The target is an AsnC family transcriptional regulator from Acidianus: MNLNESSGKPVSAIVLVNTDAGGEEEVYNRLREMKEVSQVFIVYGVYDVVAVVEASDMETLRNFISSSIRKIPKVRSTLTMIIMESKLQEKA

The starting antibody Fv, with heavy (HC) and light (LC) chains each numbered sequentially: VH: EVKLLESGGGLVQPGGSQKLSCAASGFTVGYYYMSWVRQAPGKGLEWIGEIIAGSGITNYTPSLKDKFIISRDNAKNTLYLQMSKVRSEDTALYYCARLRGRALAYWGQGTTLTVSS VL: DIVMTQAAFSNPVTLGTSASISCRSSKSVQGTFGKNELYWYLQKPGQSPQLLIYQATNRFSGVPDRFSSSGSGTDFTLRISRVEAEDVGVYYCAQNYFTPMTFGGGTKLEIK

Backbone model:
């Protein structure tokens, strides 16, 4: 039984993206248009773009990463970290 | 610059089939989530389904899943809605829309399907 | 499916005064990261729907600042200050956190 098959509980991930040289802005701009993307950043370091994603279940999340993110032009590779637990940070 | 134009409506007999088109310009249809929404005369908006960017996976309102097929043709930059076994309650104005995030940000003018009695 | 509830008619308003339109969802539409996936659309007579508010509180490009929206979770309110004649139409709320996306029944804004 899929741990996230149960109704009403979304799944989330951090997706680290390497791009072709000079491809960071194009990948960023495409990701921010996508339904599953809650936040997206251009970063410095081992990876070039970071996306915070949320989907209705694990199958949807998996398909989004493999079929949508990885098919964006200039995406070279991705690393996915499934979020097991999160807290909403309150700001004053 | 973003434009969506629906076509293919008209009169259809009960039990028949119809294919609606949504011609897109100003963007590449395969790079965006797209949806179909309908509005029966004098009624509200009803989401039919969507096709996601890249993979082309589709999602539908469960009660409509067996009636509609959403597809696209990237070479023609066109979204389609295939309907089967139409009934009088399928009479409606059919809109296509492009998502921006989770919002239906861009809408076409709609095309009217009328199912004869 | 998530049911979105709106009254079919607003209380009629005098031009230049304020109007409020309520929307309730049958389940919270607030995502894991705090964003409320609640959307407001206006359909003017004879026209396609147009997006007014995204993620509960943000005005879409080109929407006048007399439109504002508040709420969280299940209860949301669209407010229109200084109502103008061009604001006449049907206002729909919609959620797109859960699939299928669902719309409220629409609230018709009336001018007296």
């Amino acid at each position: 039984m899929n741990l996230n098959e149960s109704s009403g509980k979304p799944v989330s991930a951090i997706v680290l993206v390497n791009t072709d040289a000079g491809g960071e802005e194009e990948v960023y701009n495409r990701l921010r248009e996508m339904k599953e993307v809650s936040q997206v950043f251009i970063v410095y370091g081992v990876y070039d773009v970071v996306a915070v994603v949320e989907a209705s279940d694990m199958e949807t999340l998996r398909n989004f990463i493999s079929s949508s993110i990885r098919k964006i032009p200039k995406v070279r590779s991705t690393l996915t970290m499934i979020i097991m637990e999160s807290k909403l940070q309150e700001k004053a | 610059e973003v434009k969506l134009l629906e076509s293919g409506g008209g009169l259809v007999q009960p039990g028949g089939s119809q294919k609606l088109s949504c011609a897109a310009s100003g963007f590449t249809v395969g790079y965006y989530y797209m949806s179909w929404v309908r509005q029966a005369p004098g009624k509200g908006l009803e989401w039919i389904g969507e096709i996601i960017a890249g993979s082309g996976i589709t999602n539908y309102t469960p009660s409509l899943k067996d009636k509609f097929i959403i597809s696209r043709d990237n070479a023609k930059n066109t979204l389609y809605l295939q309907m089967s076994k139409v009934r009088s309650e399928d009479t409606a104005l059919y809109y296509c829309a492009r998502l921006r995030g989770r919002a239906l940000a861009y809408w076409g003018q709609g095309t009217t399907l009328t199912v004869s009695s | 499916d998530i049911v979105m509830t709106q009254a079919a008619f607003s209380n009629p308003v005098t031009l230049g005064t304020s109007a409020s339109i309520s929307c309730r969802s049958s389940k919270s539409v607030q995502g894991t990261f705090g964003k409320n996936e609640l959307y407001w659309y206006l359909q003017k007579p004879g026209q396609s729907p147009q997006l007014l508010i995204y993620q509960a509180t943000n005005r879409f490009s080109g929407v006048p600042d007399r439109f504002s929206s508040s709420g969280s979770g299940t209860d949301f309110t669209l407010r229109i200050s200084r109502v103008e004649a061009e604001d006449v139409g049907v206002y729909y709320c919609a959620q797109n956190y859960f699939t299928p996306m669902t719309f409220g029944g629409g609230t018709k804004l009336e001018i007296k």

All structures here, and all gains, losses and ties, are computed rather than measured.

## Step 1: LC 97

Problem: Is predicted binding enhanced by LC Y97L?

Solution: No, essentially unaltered. In CDR-L3, Tyr97 hydrogen-bonds to target Glu54, whereas leucine rests against target Pro10. New contacts, including HC Arg102 with the target's Glu54 backbone, may compensate. The starting design remains the baseline.

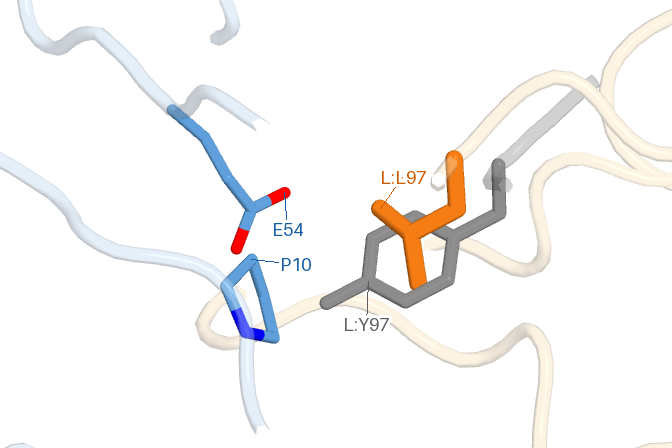
LC Y97L near target Pro10 and Glu54, with the old side chain gray, the new orange and the target blue. Dashes in these pictures mark polar contacts in a single prediction; the text goes by what most predictions agree on, which may be fewer bonds.

## Step 2: HC 31 and 55

Problem: Might HC Y31L with HC S55L make a weaker predicted binder?

Solution: Yes, far weaker. Tyr31 lies against target Arg30, and Ser55 shares a backbone hydrogen bond with target Ser67. The variant cannot be placed reliably, and neither mutation can be singled out.

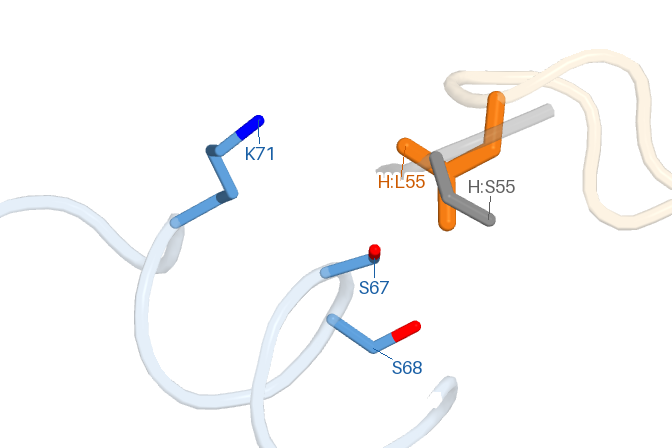
HC S55L near target Ser67, Ser68 and Lys71.

## Step 3: HC 54

Problem: What does HC G54F do to the modelled interaction?

Solution: It tightens it. This CDR-H2 glycine only grazes the target, while phenylalanine meets its Met34, Ser68, Lys71, Ile72 and Pro73. Covering this largely nonpolar patch probably outweighs a lost salt bridge between HC Arg98 and target Glu33. Phe54 joins the baseline.

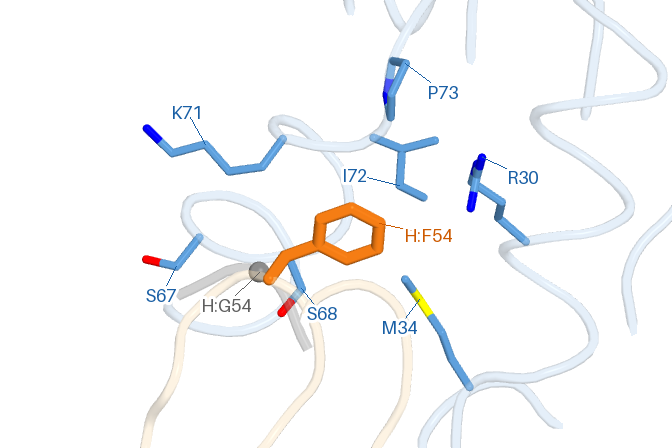
HC G54F among target Met34, Lys71, Ile72 and Pro73.

## Step 4: HC 33 and LC 96

Problem: What do HC Y33A and LC N96K do to the complex's predicted strength?

Solution: They weaken it greatly, leaving no dependable pose. Tyr33 covers target Met34, Lys35 and Glu36, hydrogen-bonding to the last; Asn96 brushes target Lys35. Losing the ring, adding positive charge beside that lysine, or both could be responsible.

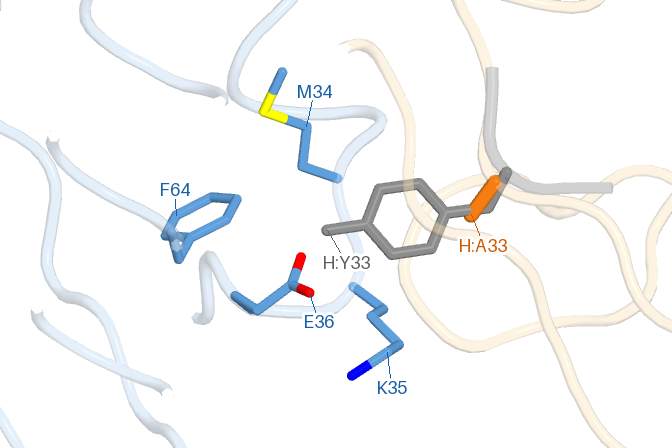
HC Y33A beside target Met34, Lys35 and Glu36.

## Step 5: HC 57 and LC 35

Problem: Is computed binding enhanced by HC I57D with LC K35I?

Solution: No, diminished. Aspartate gives up Ile57's contact with target Asn63. Ile35 leans on target Ser38 and Gln39 but cannot make lysine's hydrogen bond to the Ser38 backbone. Either mutation could be the cause.

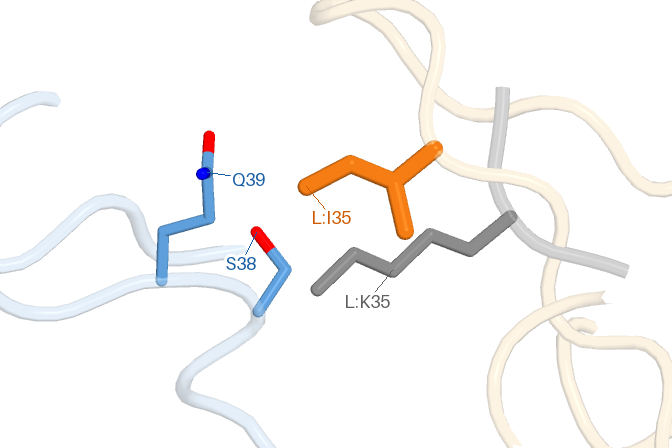
LC K35I beside target Ser38 and Gln39.

## Step 6: HC 52

Problem: Would HC I52K make a weaker predicted binder?

Solution: Not weaker; stronger, in fact. Isoleucine hardly reaches target Glu36 and Ser68, but the longer, positive lysine forms a salt bridge with Glu36, which likely explains the gain. Lys52 joins the baseline.

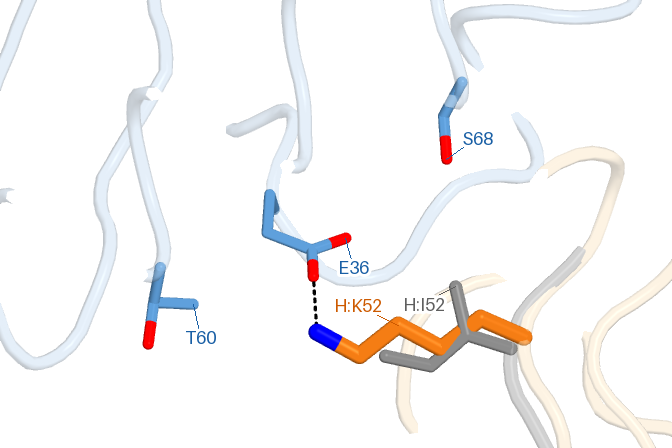
HC I52K near target Glu36, Thr60 and Ser68.

## Step 7: HC 102

Problem: How does HC R102Q affect the modelled interaction?

Solution: It loosens it sharply, and no credible pose emerges. In CDR-H3, Arg102 lies along target Lys35 and hydrogen-bonds to its backbone. Glutamine probably lacks the reach or charge for this site, near target Glu36 and Glu54.

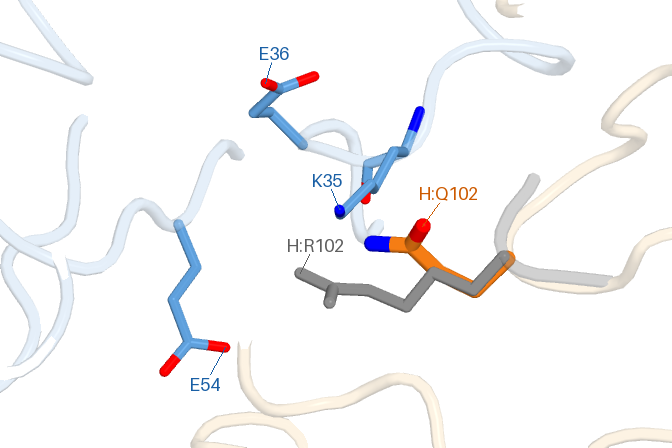
HC R102Q, overlaid on the earlier pose, near target Lys35, Glu36 and Glu54.

## Step 8: LC 97 again

Problem: What does LC Y97L do to the current complex's predicted strength?

Solution: Nothing notable. Leucine gives up the hydrogen bond to target Glu54 and only skims the surface, while HC Arg102 again picks up that residue's backbone. The tyrosine looks replaceable, but the baseline is unchanged.

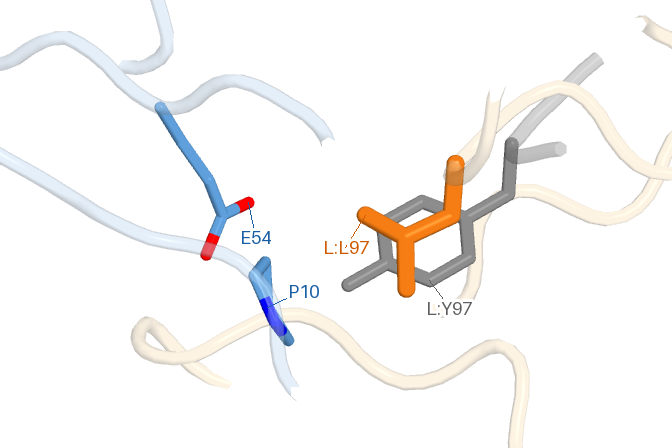
LC Y97L near target Pro10 and Glu54.

## Step 9: HC 59 and LC 33

Problem: Is predicted binding enhanced by HC N59R with LC F33T?

Solution: No, greatly diminished. Position 59 makes no lasting contact either way. In CDR-L1, Phe33 spans target Ser12, Ser38 and Val52, while threonine keeps only Ser38. Lost packing is a plausible cause, though the arginine may contribute.

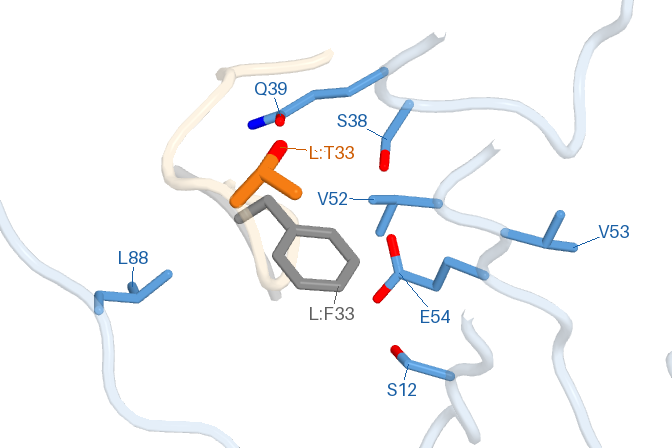
LC F33T near target Ser12, Ser38 and Val52.

## Step 10: HC 32 and LC 97

Problem: Might HC Y32W with LC Y97N make a weaker predicted binder?

Solution: Yes, much weaker. The tyrosines' hydrogen bonds to target Arg30 and Glu54 vanish as the antibody adopts a different pose. Trp32 lands on target Lys9 and Pro10, and Asn97 finds no stable partner.

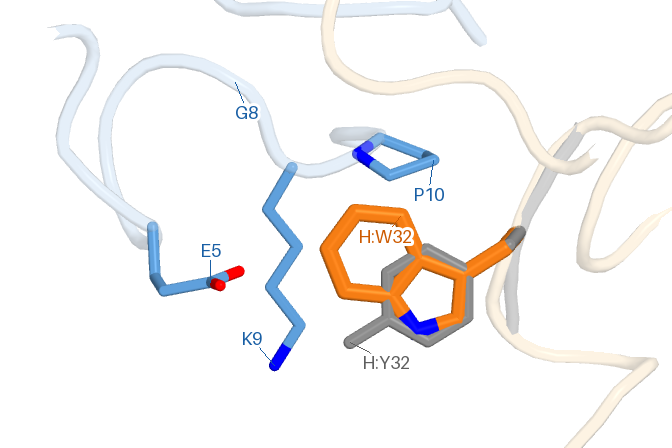
HC Y32W, with the old binder overlaid on the new pose, near target Lys9 and Pro10.

## Step 11: LC 35

Problem: What does LC K35S do to the computed interaction?

Solution: Nothing notable; it holds, and the baseline stays. Serine drops the hydrogen bond to target Ser38, so that bond seems dispensable. Step 5's loss therefore more likely reflects Asp57 or the isoleucine itself.

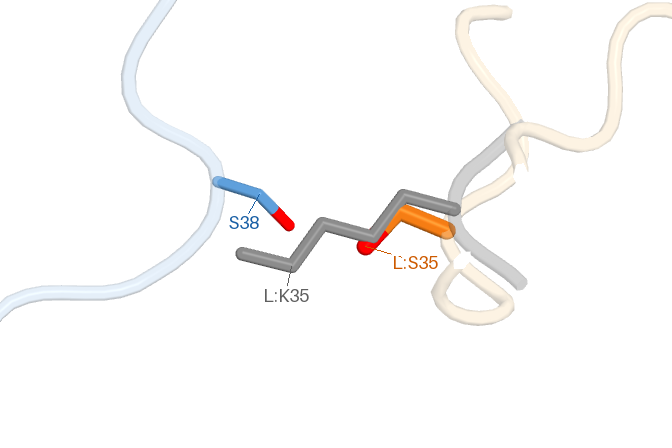
LC K35S near target Ser38.

## Step 12: HC 100 and LC 99

Problem: What do HC R100Y and LC T99S do to the complex's predicted strength?

Solution: They weaken it. Tyrosine replaces an awkward like-charge approach to target Arg32 with a hydrogen bond, but forfeits Arg100's salt bridge to target Glu33. Ser99 loses a faint contact with target Lys35. The bridge may matter most, though neither mutation is isolated.

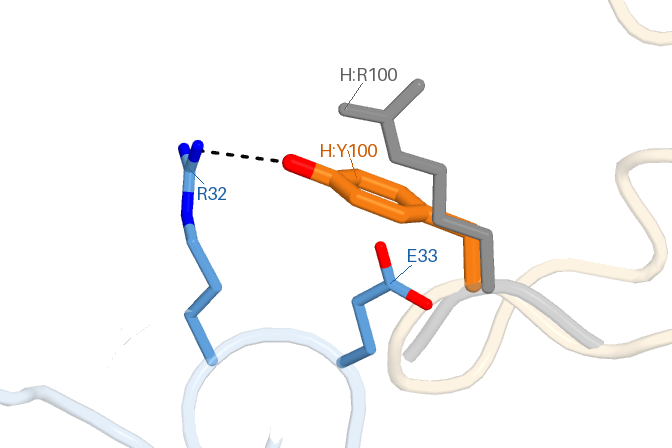
HC R100Y beside target Arg32 and Glu33.

## Step 13: HC 32

Problem: Is modelled binding enhanced by HC Y32W alone?

Solution: No, essentially unaltered, so Tyr32 stays. Tryptophan trades the hydrogen bond to target Arg30 for packing against Arg30 and Glu33. This points to Asn97, or the combination, as step 10's problem.

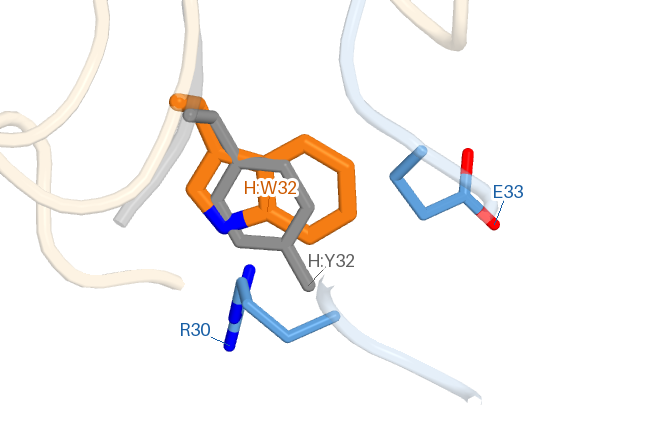
HC Y32W beside target Arg30 and Glu33.

## Step 14: LC 32 and 37

Problem: Would LC T32L with LC E37Q make a weaker predicted binder?

Solution: Not weaker, just equivalent, and neither is kept. Leucine retains the backbone hydrogen bond to target Glu54 and replaces threonine's side-chain bond with packing against target Ser12 and Ser38, perhaps an even trade. Position 37 stays off the target.

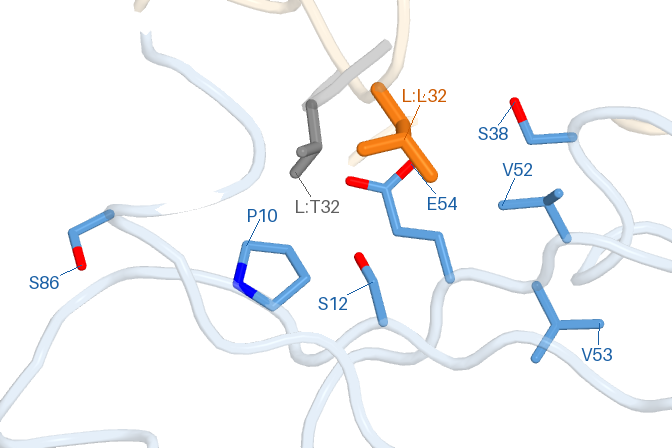
LC T32L near target Ser12, Ser38 and Glu54.

## Step 15: HC 57

Problem: How does HC I57L affect the modelled interaction?

Solution: It holds. Both side chains rest against target Asn63, as their similar size and nonpolar character would suggest. The baseline keeps isoleucine.

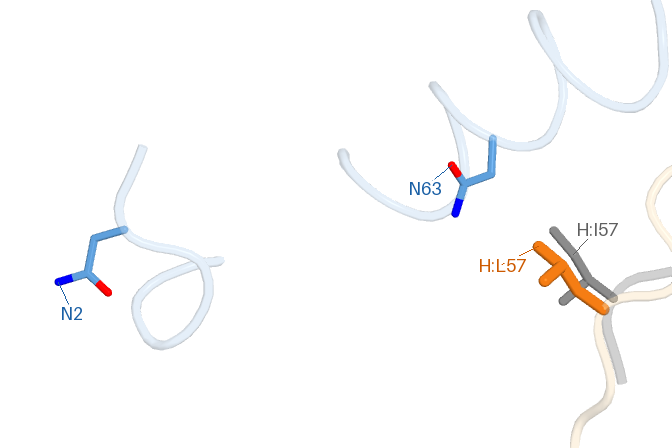
HC I57L near target Asn2 and Asn63.

## Step 16: LC 32 and 97

Problem: What do LC T32N and LC Y97L do to the complex's predicted strength?

Solution: They strengthen it. Asn32 preserves threonine's bonds to target Glu54, and its amide adds hydrogen bonds to target Ser12 and the Pro10 backbone. Leu97 exchanges Glu54 for packing against Pro10. Since Y97L alone is neutral, asparagine probably drives the gain, possibly helped by leucine. Both join the baseline.

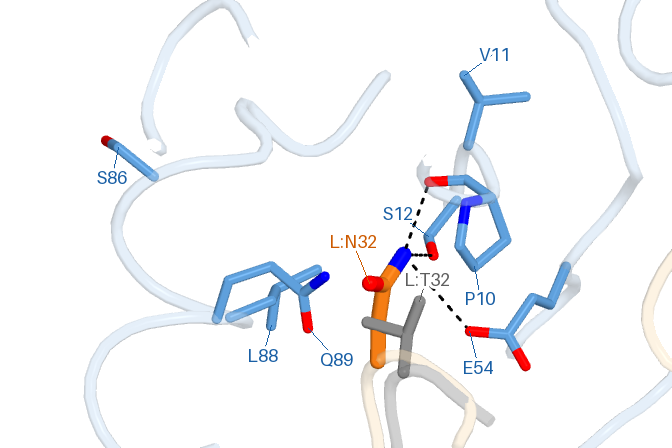
LC T32N among target Pro10, Ser12 and Glu54.

## Step 17: HC 50 and LC 98

Problem: Is computed binding enhanced by HC E50K with LC F98D?

Solution: No, severely diminished, with no trustworthy pose. Glu50 forms a salt bridge with target Lys35, which lysine would likely repel. Phe98 covers target Lys9, Pro10 and Ser56, a job poorly suited to aspartate. Either could be decisive.

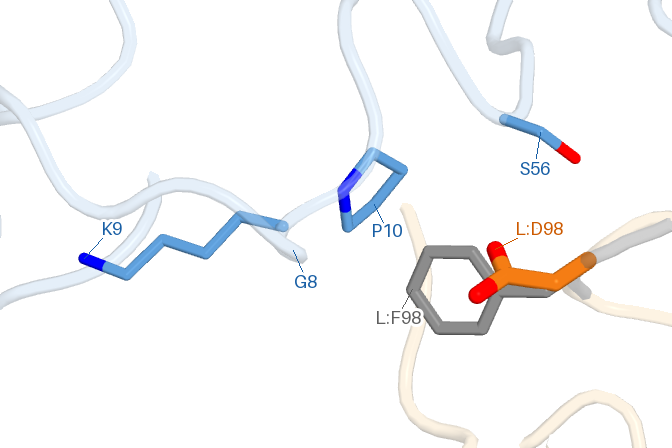
LC F98D, overlaid on the earlier pose, near target Lys9, Pro10 and Ser56.

## Step 18: LC 33

Problem: Might LC F33R make a weaker predicted binder?

Solution: Yes, weaker. Arginine hydrogen-bonds to target Gln39 and still touches Val52, but abandons Ser12, Ser38, Glu54 and Ile83. As step 9 hints, this surface seems to prefer a broad nonpolar ring.

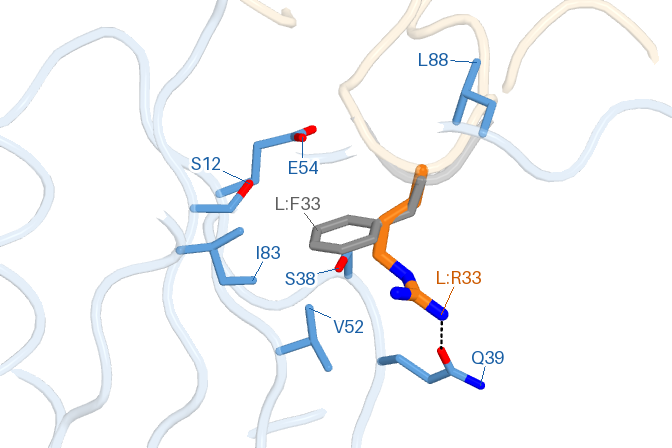
LC F33R near target Gln39, Val52 and Ile83.

## What the target wants

The best design, from step 16, carries HC I52K, HC G54F, LC T32N and LC Y97L and is predicted to bind far better than the start: VH: EVKLLESGGGLVQPGGSQKLSCAASGFTVGYYYMSWVRQAPGKGLEWIGEIKAFSGITNYTPSLKDKFIISRDNAKNTLYLQMSKVRSEDTALYYCARLRGRALAYWGQGTTLTVSS VL: DIVMTQAAFSNPVTLGTSASISCRSSKSVQGNFGKNELYWYLQKPGQSPQLLIYQATNRFSGVPDRFSSSGSGTDFTLRISRVEAEDVGVYYCAQNLFTPMTFGGGTKLEIK

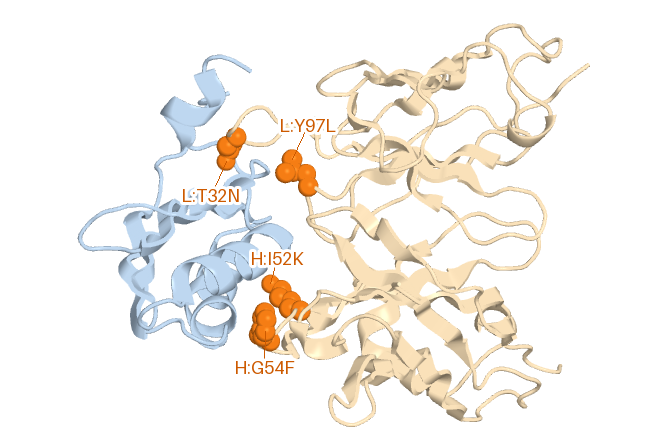
The final complex, with the target pale blue, the binder pale orange and mutated side chains as orange spheres.

The predictions favor aromatic rings at HC 54, against target Lys71, Ile72 and Pro73, and at LC 33, over target Val52 and Ile83. They favor lysine at HC 52 for target Glu36, arginine at HC 102 along target Lys35, and asparagine at LC 32, alongside LC Leu97, to link target Pro10, Ser12 and Glu54.

Evidence from paired mutations, which is less certain, supports keeping HC Tyr31, Tyr33, Glu50, Ser55 and Arg100 and LC Phe98. Tryptophan at HC 32, leucine at HC 57 and serine at LC 35 are tolerated. The predictions argue against replacing the contacting rings at LC 33 and 98 with small or charged residues, giving HC Arg102 up for glutamine, or putting lysine at HC 50 or LC 96, next to target Lys35.